The problem this site poses is one of mixed chemistry. Greasy side chains sit beside charged ones of both signs, so a binder has to bury oily surface without stranding a charge or placing like charges together. The target is a CheW-like domain-containing protein from Paenibacillaceae, and the binder is a nanobody, a single antibody domain that reaches out with three loops, CDR1 to CDR3. Every effect on binding described here is computed, judged from how a structure prediction model scored the modelled interface; nothing was measured.

Target sequence: MTAPQQIQQLVTFRIETEEFGLPIADVYEIIFVPAITPISQAPKSIVGVINLRGEVIPVVDLRIQFLKEPVKSKKQRIMITRFQERAIGLLVDEVKEVLRIDENSLEPVPDTLVTAQTAYMRAICKMDHRLIVLLHLEHLIDIMEMNSIIREIDHKEENVL
Starting nanobody: QVQLQESGGGLVQAGGSLRLSCAASGRTDSIYPVGWFRQAPGKEREFVAAIFWRDGSTYDADSVKGRFAISRDNAKNTVYLQMNSLKPEDTAVYYCAALVLLLSPYSYKFEDYWGQGTQVTVSS

Folding the sequences together gives this model.
Amino acid sequence: MTAPQQIQQLVTFRIETEEFGLPIADVYEIIFVPAITPISQAPKSIVGVINLRGEVIPVVDLRIQFLKEPVKSKKQRIMITRFQERAIGLLVDEVKEVLRIDENSLEPVPDTLVTAQTAYMRAICKMDHRLIVLLHLEHLIDIMEMNSIIREIDHKEENVL
Amino acid sequence: QVQLQESGGGLVQAGGSLRLSCAASGRTDSIYPVGWFRQAPGKEREFVAAIFWRDGSTYDADSVKGRFAISRDNAKNTVYLQMNSLKPEDTAVYYCAALVLLLSPYSYKFEDYWGQGTQVTVSS
């Protein structure tokens, strides 16, 4: 395993009352929520696909992924994220800020919180009065691919378009 | 530090057309997407269409696809919503909105800026 990459800036966002973050390098765009084309037989957390500049991008509702009630928020946004050449849209309740962080602000996820369902948690950032859960985008995508989500979407994207 | 001013609303007969304008002023170099939303009486506010400020690409809601078109004039810092083939169900208050990235002492904050809204009424 390689050493953890150095993280200097996070895009922070909210799901319900909890704050999460991704490295700014993983976030390409933040968009208003457009029409989403549903995909039959997709897991509940996959709300569908969007077409952005001709690219078909799957959208994951993080409320549903985190086993929360799927409530619409007036500040809902999709964060377009990319890992390697794969793009995924993350539907969140609110995108809050780009926050510069100190390397010493990051703490490992406590062993008692590490499960198969939390494998996408990379670290915990404690700053002042805030606790921000840093997500591991690659692991989030890997979990969805292991559930055949990404393979199903890639196949249907070719047929639908 | 961004101000949005809508104009162009009004009363129009079904089948007619109307063009809304959203003029942006202030620190417009920090605007990310600009979009239009609408809210009919007793209903939730809904997305209509948006345009990326920098490259002009657009996206819209299914309910207006083919009838509404969003565009921009960078020289005037203005975004337009062309509404054609209007129906009574398009009756709503239309709001211009922008997602703006603002510098603060310790971070860059995402802020939603909204215009005051402009009424569009489509008579049958």
């Amino acid at each position: 395993m390689t050493a953890p990459q150095q993280i200097q800036q996070l895009v922070t966002f909210r799901i319900e009352t909890e704050e999460f973050g991704l490295p700014i390098a993983d976030v390409y765009e933040i968009i208003f929520v457009p029409a989403i084309t549903p995909i039959s037989q997709a897991p509940k957390s996959i709300v569908g696909v969007i077409n952005l500049r001709g690219e078909v991008i799957p959208v994951v509702d993080l409320r549903i992924q985190f086993l929360k009630e799927p409530v619409k928020s007036k500040k809902q946004r999709i964060m377009i994220t990319r890992f390697q050449e794969r793009a995924i849209g993350l539907l969140v309740d609110e995108v809050k800020e780009v926050l510069r962080i100190d390397e010493n602000s990051l703490e490992p996820v406590p062993d008692t919180l590490v499960t198969a369902q939390t494998a996408y948690m990379r670290a915990i950032c404690k700053m002042d009065h805030r606790l921000i859960v840093l997500l591991h985008l690659e692991h989030l995508i890997d979990i969805m691919e292991m559930n055949s989500i990404i393979r199903e979407i890639d196949h249907k994207e070719e047929n639908v378009l | 530090q961004v101000q949005l001013q809508e104009s162009g609303g009004g009363l129009v007969q079904a089948g007619g057309s109307l063009r809304l304008s959203c003029a942006a002023s202030g620190r417009t170099d920090s605007i990310y997407p600009v979009g239009w939303f609408r809210q009919a009486p007793g209903k939730e506010r809904e997305f209509v269409a948006a345009i990326f400020w920098r490259d002009g690409s657009t996206y819209d809601a299914d309910s207006v696809k083919g009838r509404f078109a969003i565009s921009r004039d960078n020289a005037k810092n203005t975004v337009y919503l062309q509404m054609n083939s209007l129906k009574p169900e398009d009756t709503a208050v239309y709001y211009c909105a922008a997602l703006v990235l603002l510098l603060s002492p310790y971070s860059y904050k995402f802020e939603d800026y909204w215009g005051q809204g402009t009424q569009v009424t489509v008579s049958s």

Residues are numbered sequentially along each chain. On the target, I30, I31, F32, P34 and L52 offer greasy surface, E29 and E97 carry negative charge, and R53, R77 and R100 carry positive charge. In the starting model, the binder's CDR2 lies over E29 to P34 and R53, while its CDR3 runs beside V95 to L99. Each candidate is compared with the parent, the best design so far.

If L102->D in CDR3 were the only difference from the parent, would binding remain the same?
Prediction: No, it would increase. The gain is plain, and D102 carries forward into the new parent. Neither L102 nor D102 touches the target steadily. The binder's K109, already paired with target E97, now also packs against it. The contacts give little explanation; perhaps a charged side chain simply suits this non-contacting position better than a greasy one.

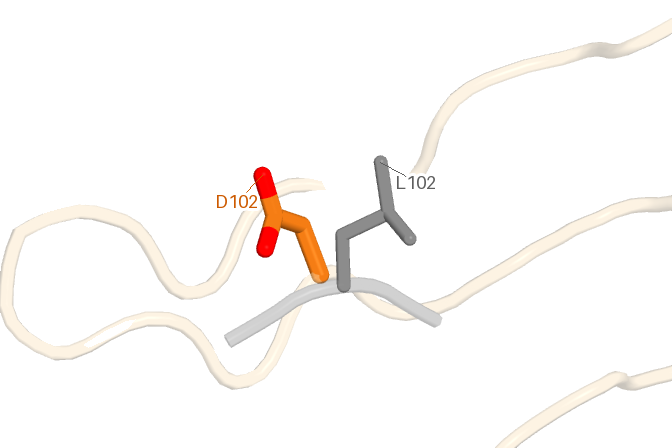
Close-up of L102->D, with the old side chain in gray and the new one in orange; no target residue is near enough to be drawn. Each close-up shows one of several predicted models, with close polar atoms joined by dashes; some don't hold up in repeat predictions, and the text doesn't count them.

What does W53->E, in CDR2, do to the strength of the complex?
Prediction: Weakens it, by a large margin, so W53 stays. W53 has no steady contact in the parent, yet with E53 the model no longer settles on a trustworthy placement. One inference is that a new negative charge is unwelcome in a loop that lies near the target's own negative E29.

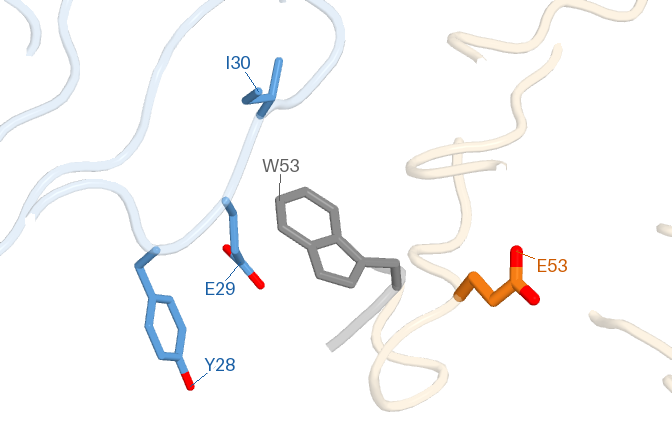
Close-up of W53->E, with target residues Y28, E29 and I30.

Predict the outcome of Y59->L, in CDR2, on complex formation with the target.
Prediction: Complex formation is strongly disfavoured, and the parent is unchanged. Y59 packs on I31 and P34 while its side chain hydrogen-bonds to the backbone of F32. Leucine is greasy too, but it has no hydroxyl and cannot make that bond, which probably accounts for much of the loss. The model gives L59 no dependable pose.

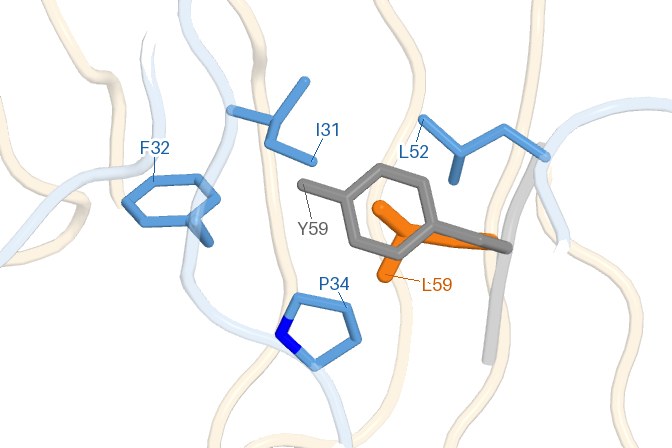
Close-up of Y59->L laid onto the parent's pose, with target residues I31, F32, P34 and L52.

Evaluate the effect of the paired mutations R54->K and D55->S, both in CDR2, on the affinity of the binder for the target.
Prediction: No discernible effect on affinity, so neither mutation is kept. R54 only grazes Y28. D55 has a divided role, forming a salt bridge with R53 but sitting close to the like charge of E29. K54 and S55 make no steady contact, and the binder's F52 and S57 also lose their contacts with R53. Removing an attraction and a repulsion together may roughly cancel out, though the pair cannot be separated.

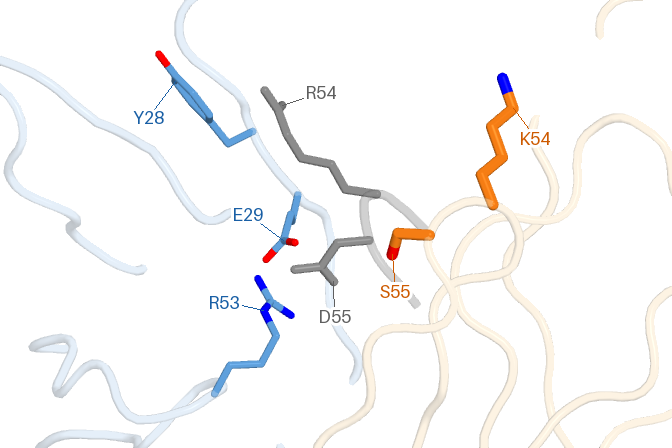
Close-up of R54->K and D55->S, with target residues Y28, E29 and R53.

Would L99->M, in CDR3, likely compromise the hold of the binder on the target?
Prediction: Unlikely; the hold probably stays the same, and L99 remains in the parent. L99 packs on I30. M99 keeps that contact and adds one with R77. Both side chains are greasy and similar in size, which plausibly explains the even result.

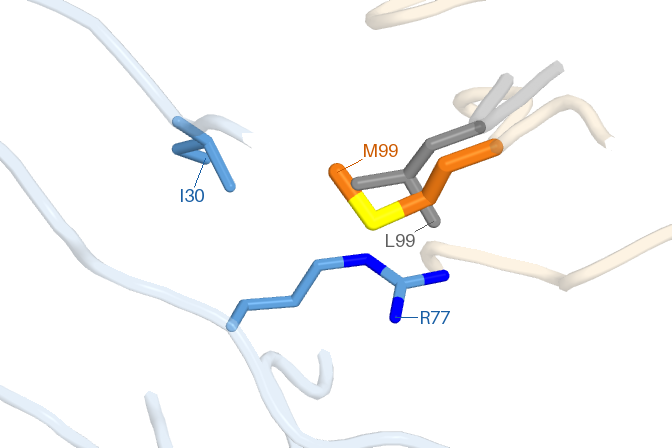
Close-up of L99->M, with target residues I30 and R77.

If S57->R and Y59->L, both in CDR2, were the only differences from the parent, would binding remain the same?
Prediction: No, it would decrease, and by a large margin; both mutations are dropped. S57 hydrogen-bonds to R53 and packs on it, so R57 would bring a second positive charge to a positive neighbour. Y59 again gives up its bond to the backbone of F32. Since Y59->L alone is already predicted to be very costly, this candidate cannot show what R57 adds. No reliable pose emerges.

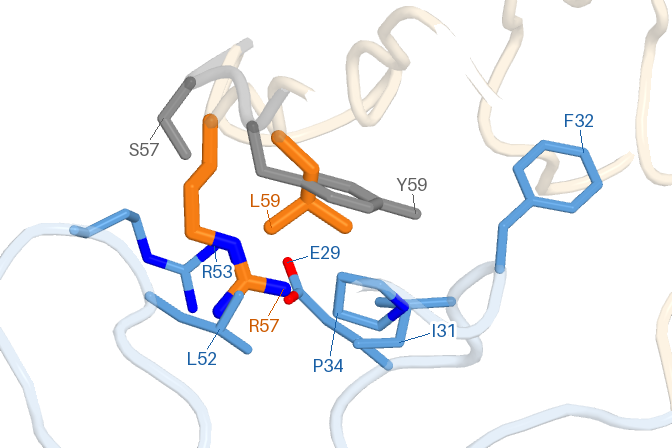
Close-up of S57->R and Y59->L laid onto the parent's pose, with target residues E29, I31, F32, P34, L52 and R53.

What do Y108->W and F110->M, both in CDR3, do to the strength of the complex?
Prediction: Together they weaken it greatly, and the parent stands. Y108 packs on V98 and R100 and hydrogen-bonds to R100, while F110 packs on I30 and on V95 through V98. Both residues also pair backbone to backbone with the target, at V98 and K96. Replacing two well-packed aromatic side chains at once probably disturbs the fit, but which one matters more is unknown. The model cannot place the altered binder with confidence.

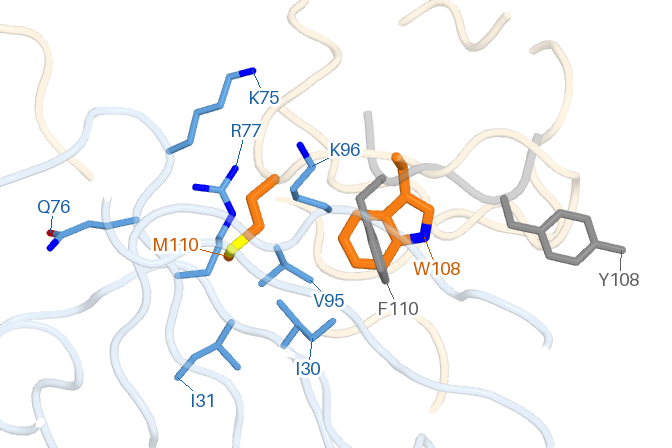
Close-up of Y108->W and F110->M laid onto the parent's pose, with target residues I30, I31, K75, Q76, R77, V95 and K96.

Predict the outcome of L99->N, in CDR3, on complex formation with the target.
Prediction: Complex formation is strongly disfavoured, and L99 is retained. L99 rests against the greasy I30. Asparagine is polar, a poor partner for that surface, and this mismatch is the likely cause. N99 has no pose worth relying on.

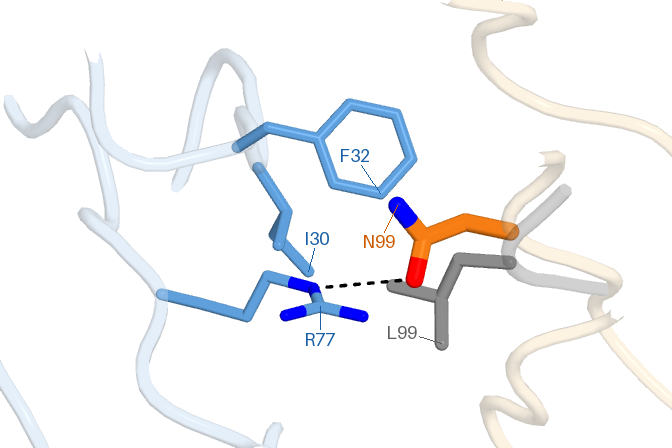
Close-up of L99->N, with target residues I30, F32 and R77.

Evaluate the effect of F52->S, in CDR2, on the affinity of the binder for the target.
Prediction: Affinity increases by a large margin, and S52 joins D102 in the new parent. The binder's F52 packs on E29, I31, L52 and R53 of the target, whereas S52 just grazes E29. Elsewhere, P33 gains packing on I30, E44 forms a salt bridge with K72, and K109 makes one with E97. D55 is no longer crowded against E29, though it also loses its salt bridge with R53, and Y59 stops packing on P34. A smaller side chain may let the binder settle differently, but the contacts alone do not prove it.

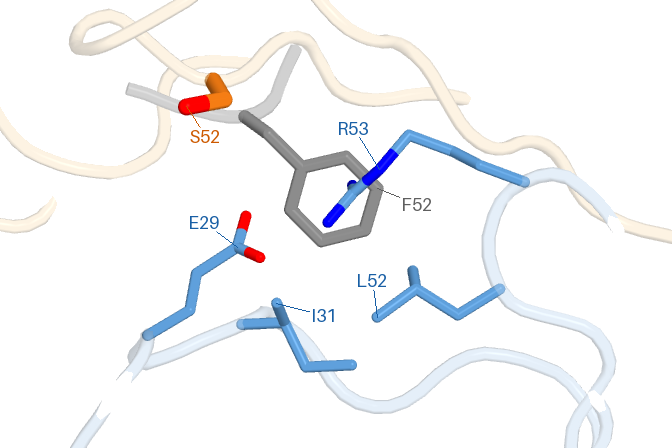
Close-up of F52->S, with target residues E29, I31, L52 and R53.

Would D55->V, in CDR2, likely compromise the hold of the binder on the target?
Prediction: Yes, likely compromising it severely, so D55 stays. In this parent D55 only brushes Y28. V55 packs on Y28 more fully, yet L99 loses its contact with I30. The inference is that the new greasy contact does not repay the one lost in CDR3.

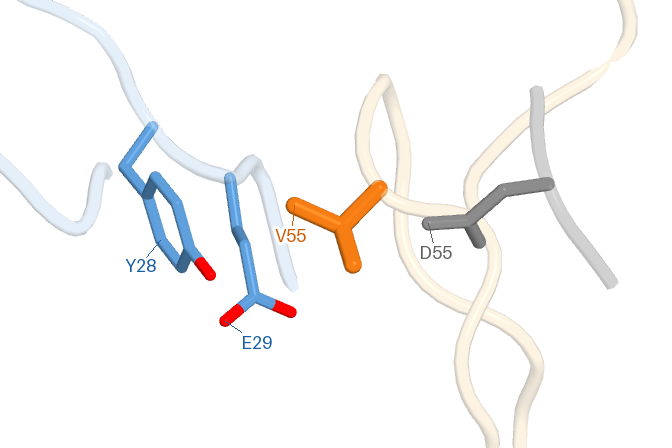
Close-up of D55->V, with the old binder laid onto the new pose and target residues Y28 and E29.

If L99->M in CDR3 were the only difference from the current parent, which now carries S52, would binding remain the same?
Prediction: Yes, it would remain about the same, and L99 is kept. M99 holds on to I30 and also packs on R77, while Y59 gains packing on F32. Swapping one greasy side chain for another of similar size seems to make little difference here.

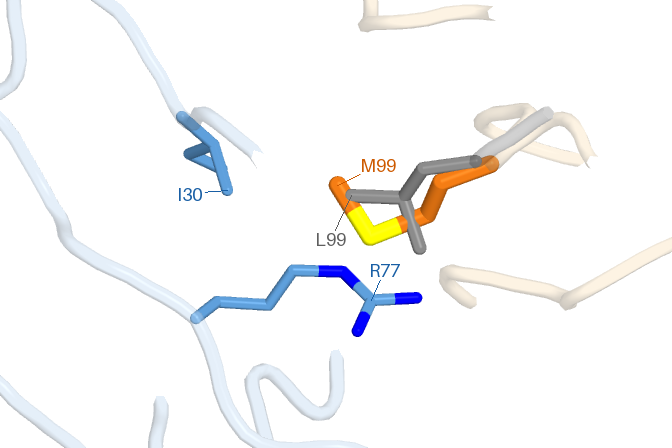
Close-up of L99->M in the parent with S52, with target residues I30 and R77.

What do Y59->L in CDR2 and D112->R in CDR3 do to the strength of the complex?
Prediction: They weaken it greatly, and neither is adopted. Y59 packs on I31 and L52 and bonds to the backbone of F32; leucine cannot replace that bond. D112 forms a salt bridge with R77, and R112 would set positive charge against positive. Both changes look unfavourable, but their shares cannot be told apart. The model finds no convincing pose.

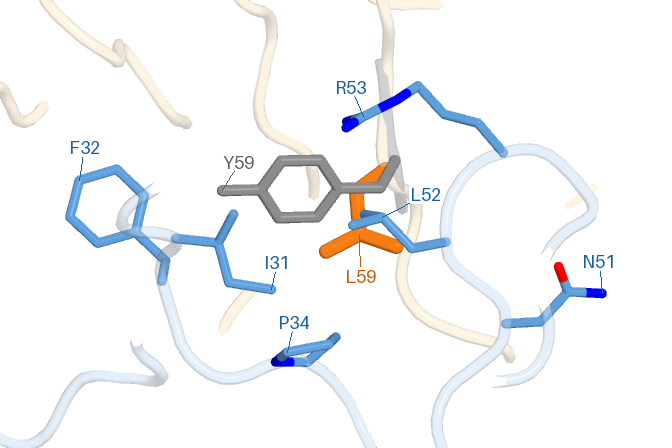
Close-up of Y59->L and D112->R laid onto the parent's pose, with target residues I31, F32, P34, N51, L52 and R53.

Predict the outcome of V100->T, in CDR3, on complex formation with the target.
Prediction: Complex formation is plainly disfavoured, so V100 stays. Neither V100 nor T100 has a steady target contact, and the binder's A97 even gains packing on F32. The contacts do not explain this loss.

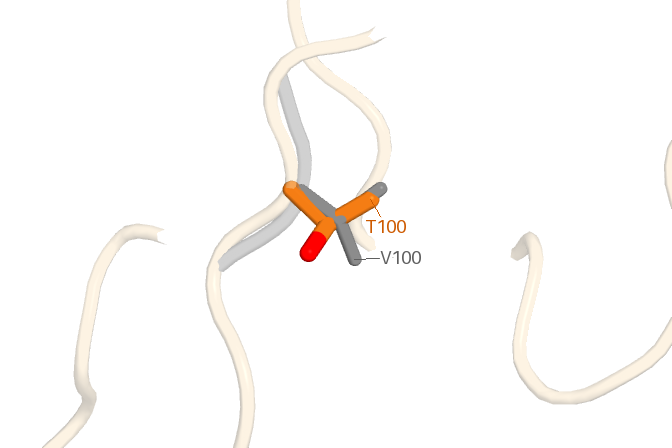
Close-up of V100->T; no target residue is near enough to be drawn.

Evaluate the effect of Y59->F, in CDR2, on the affinity of the binder for the target.
Prediction: Affinity decreases by a large margin, and Y59 is kept. Phenylalanine retains the aromatic ring and lacks only the hydroxyl, so this is a sharp test of the hydrogen bond to the backbone of F32. The likely reading is that the ring alone is not enough. F59 is left without a confident placement.

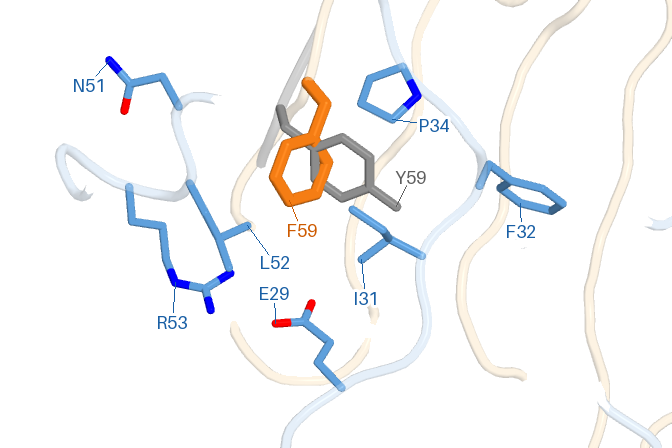
Close-up of Y59->F, with target residues E29, I31, F32, P34, N51, L52 and R53.

Would P33->Q in CDR1 together with L99->M in CDR3 likely compromise the hold of the binder on the target?
Prediction: Unlikely; the hold would probably tighten, by a plain margin, and both mutations enter the parent. P33 packs on I30 and F32. Q33 instead hydrogen-bonds to E29 and to the backbone of I30. M99 packs on I30, I31, F32 and R77, and Y32 gains a bond to the backbone of I30. There are costs: E44 loses its salt bridge with K72, K109 trades its own for packing on E97, and L101 leaves V98. Because L99->M alone was neutral in this same parent, the gain probably depends on Q33, either by itself or in combination with M99.

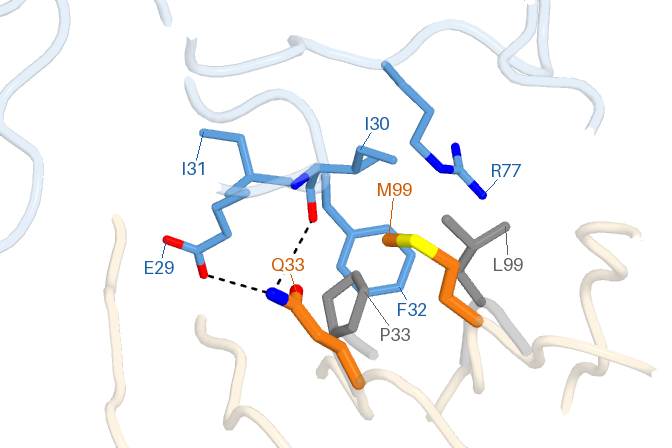
Close-up of P33->Q and L99->M, with target residues E29, I30, I31, F32 and R77.

The best design overall is this last one, carrying Q33, S52, M99 and D102. It is predicted to bind far better than the starting nanobody, through a confidently modelled interface.

Final nanobody: QVQLQESGGGLVQAGGSLRLSCAASGRTDSIYQVGWFRQAPGKEREFVAAISWRDGSTYDADSVKGRFAISRDNAKNTVYLQMNSLKPEDTAVYYCAAMVLDLSPYSYKFEDYWGQGTQVTVSS

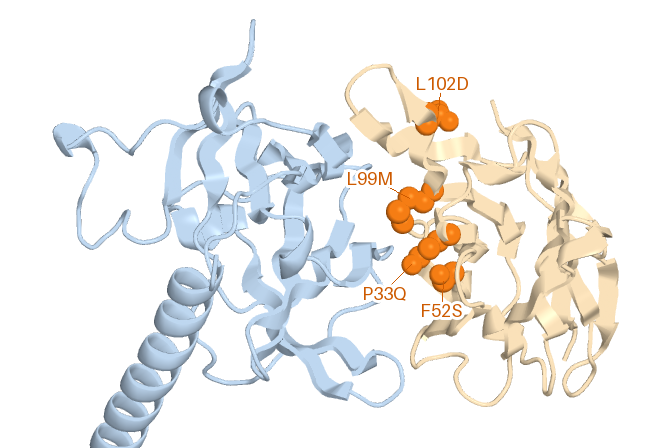
The whole final complex, with the target in pale blue, the binder in pale orange, and the side chains that differ from the start as orange spheres.

What does this target want from a binder? The predictions favor a tyrosine at 59, able to pack and to hydrogen-bond to the backbone of F32; neither leucine nor phenylalanine substitutes. Position 99 needs a greasy side chain against I30, where leucine and methionine serve about equally and asparagine does not. At 33, a polar glutamine that reaches E29 and the backbone of I30 looks useful, though it was tried only alongside M99. At 52, small serine is favored over bulky phenylalanine, a reminder that more packing is not always better.

Keep D55 away from valine; serine there was neutral, but only paired with K54 and in an earlier parent. Avoid glutamate at 53. Away from steady contacts, aspartate is favored at 102 and valine over threonine at 100, for reasons the contacts leave open. S57, Y108, F110 and D112 all make sensible contacts and are best left alone, although their replacements were tried only in pairs, so their individual weight remains uncertain.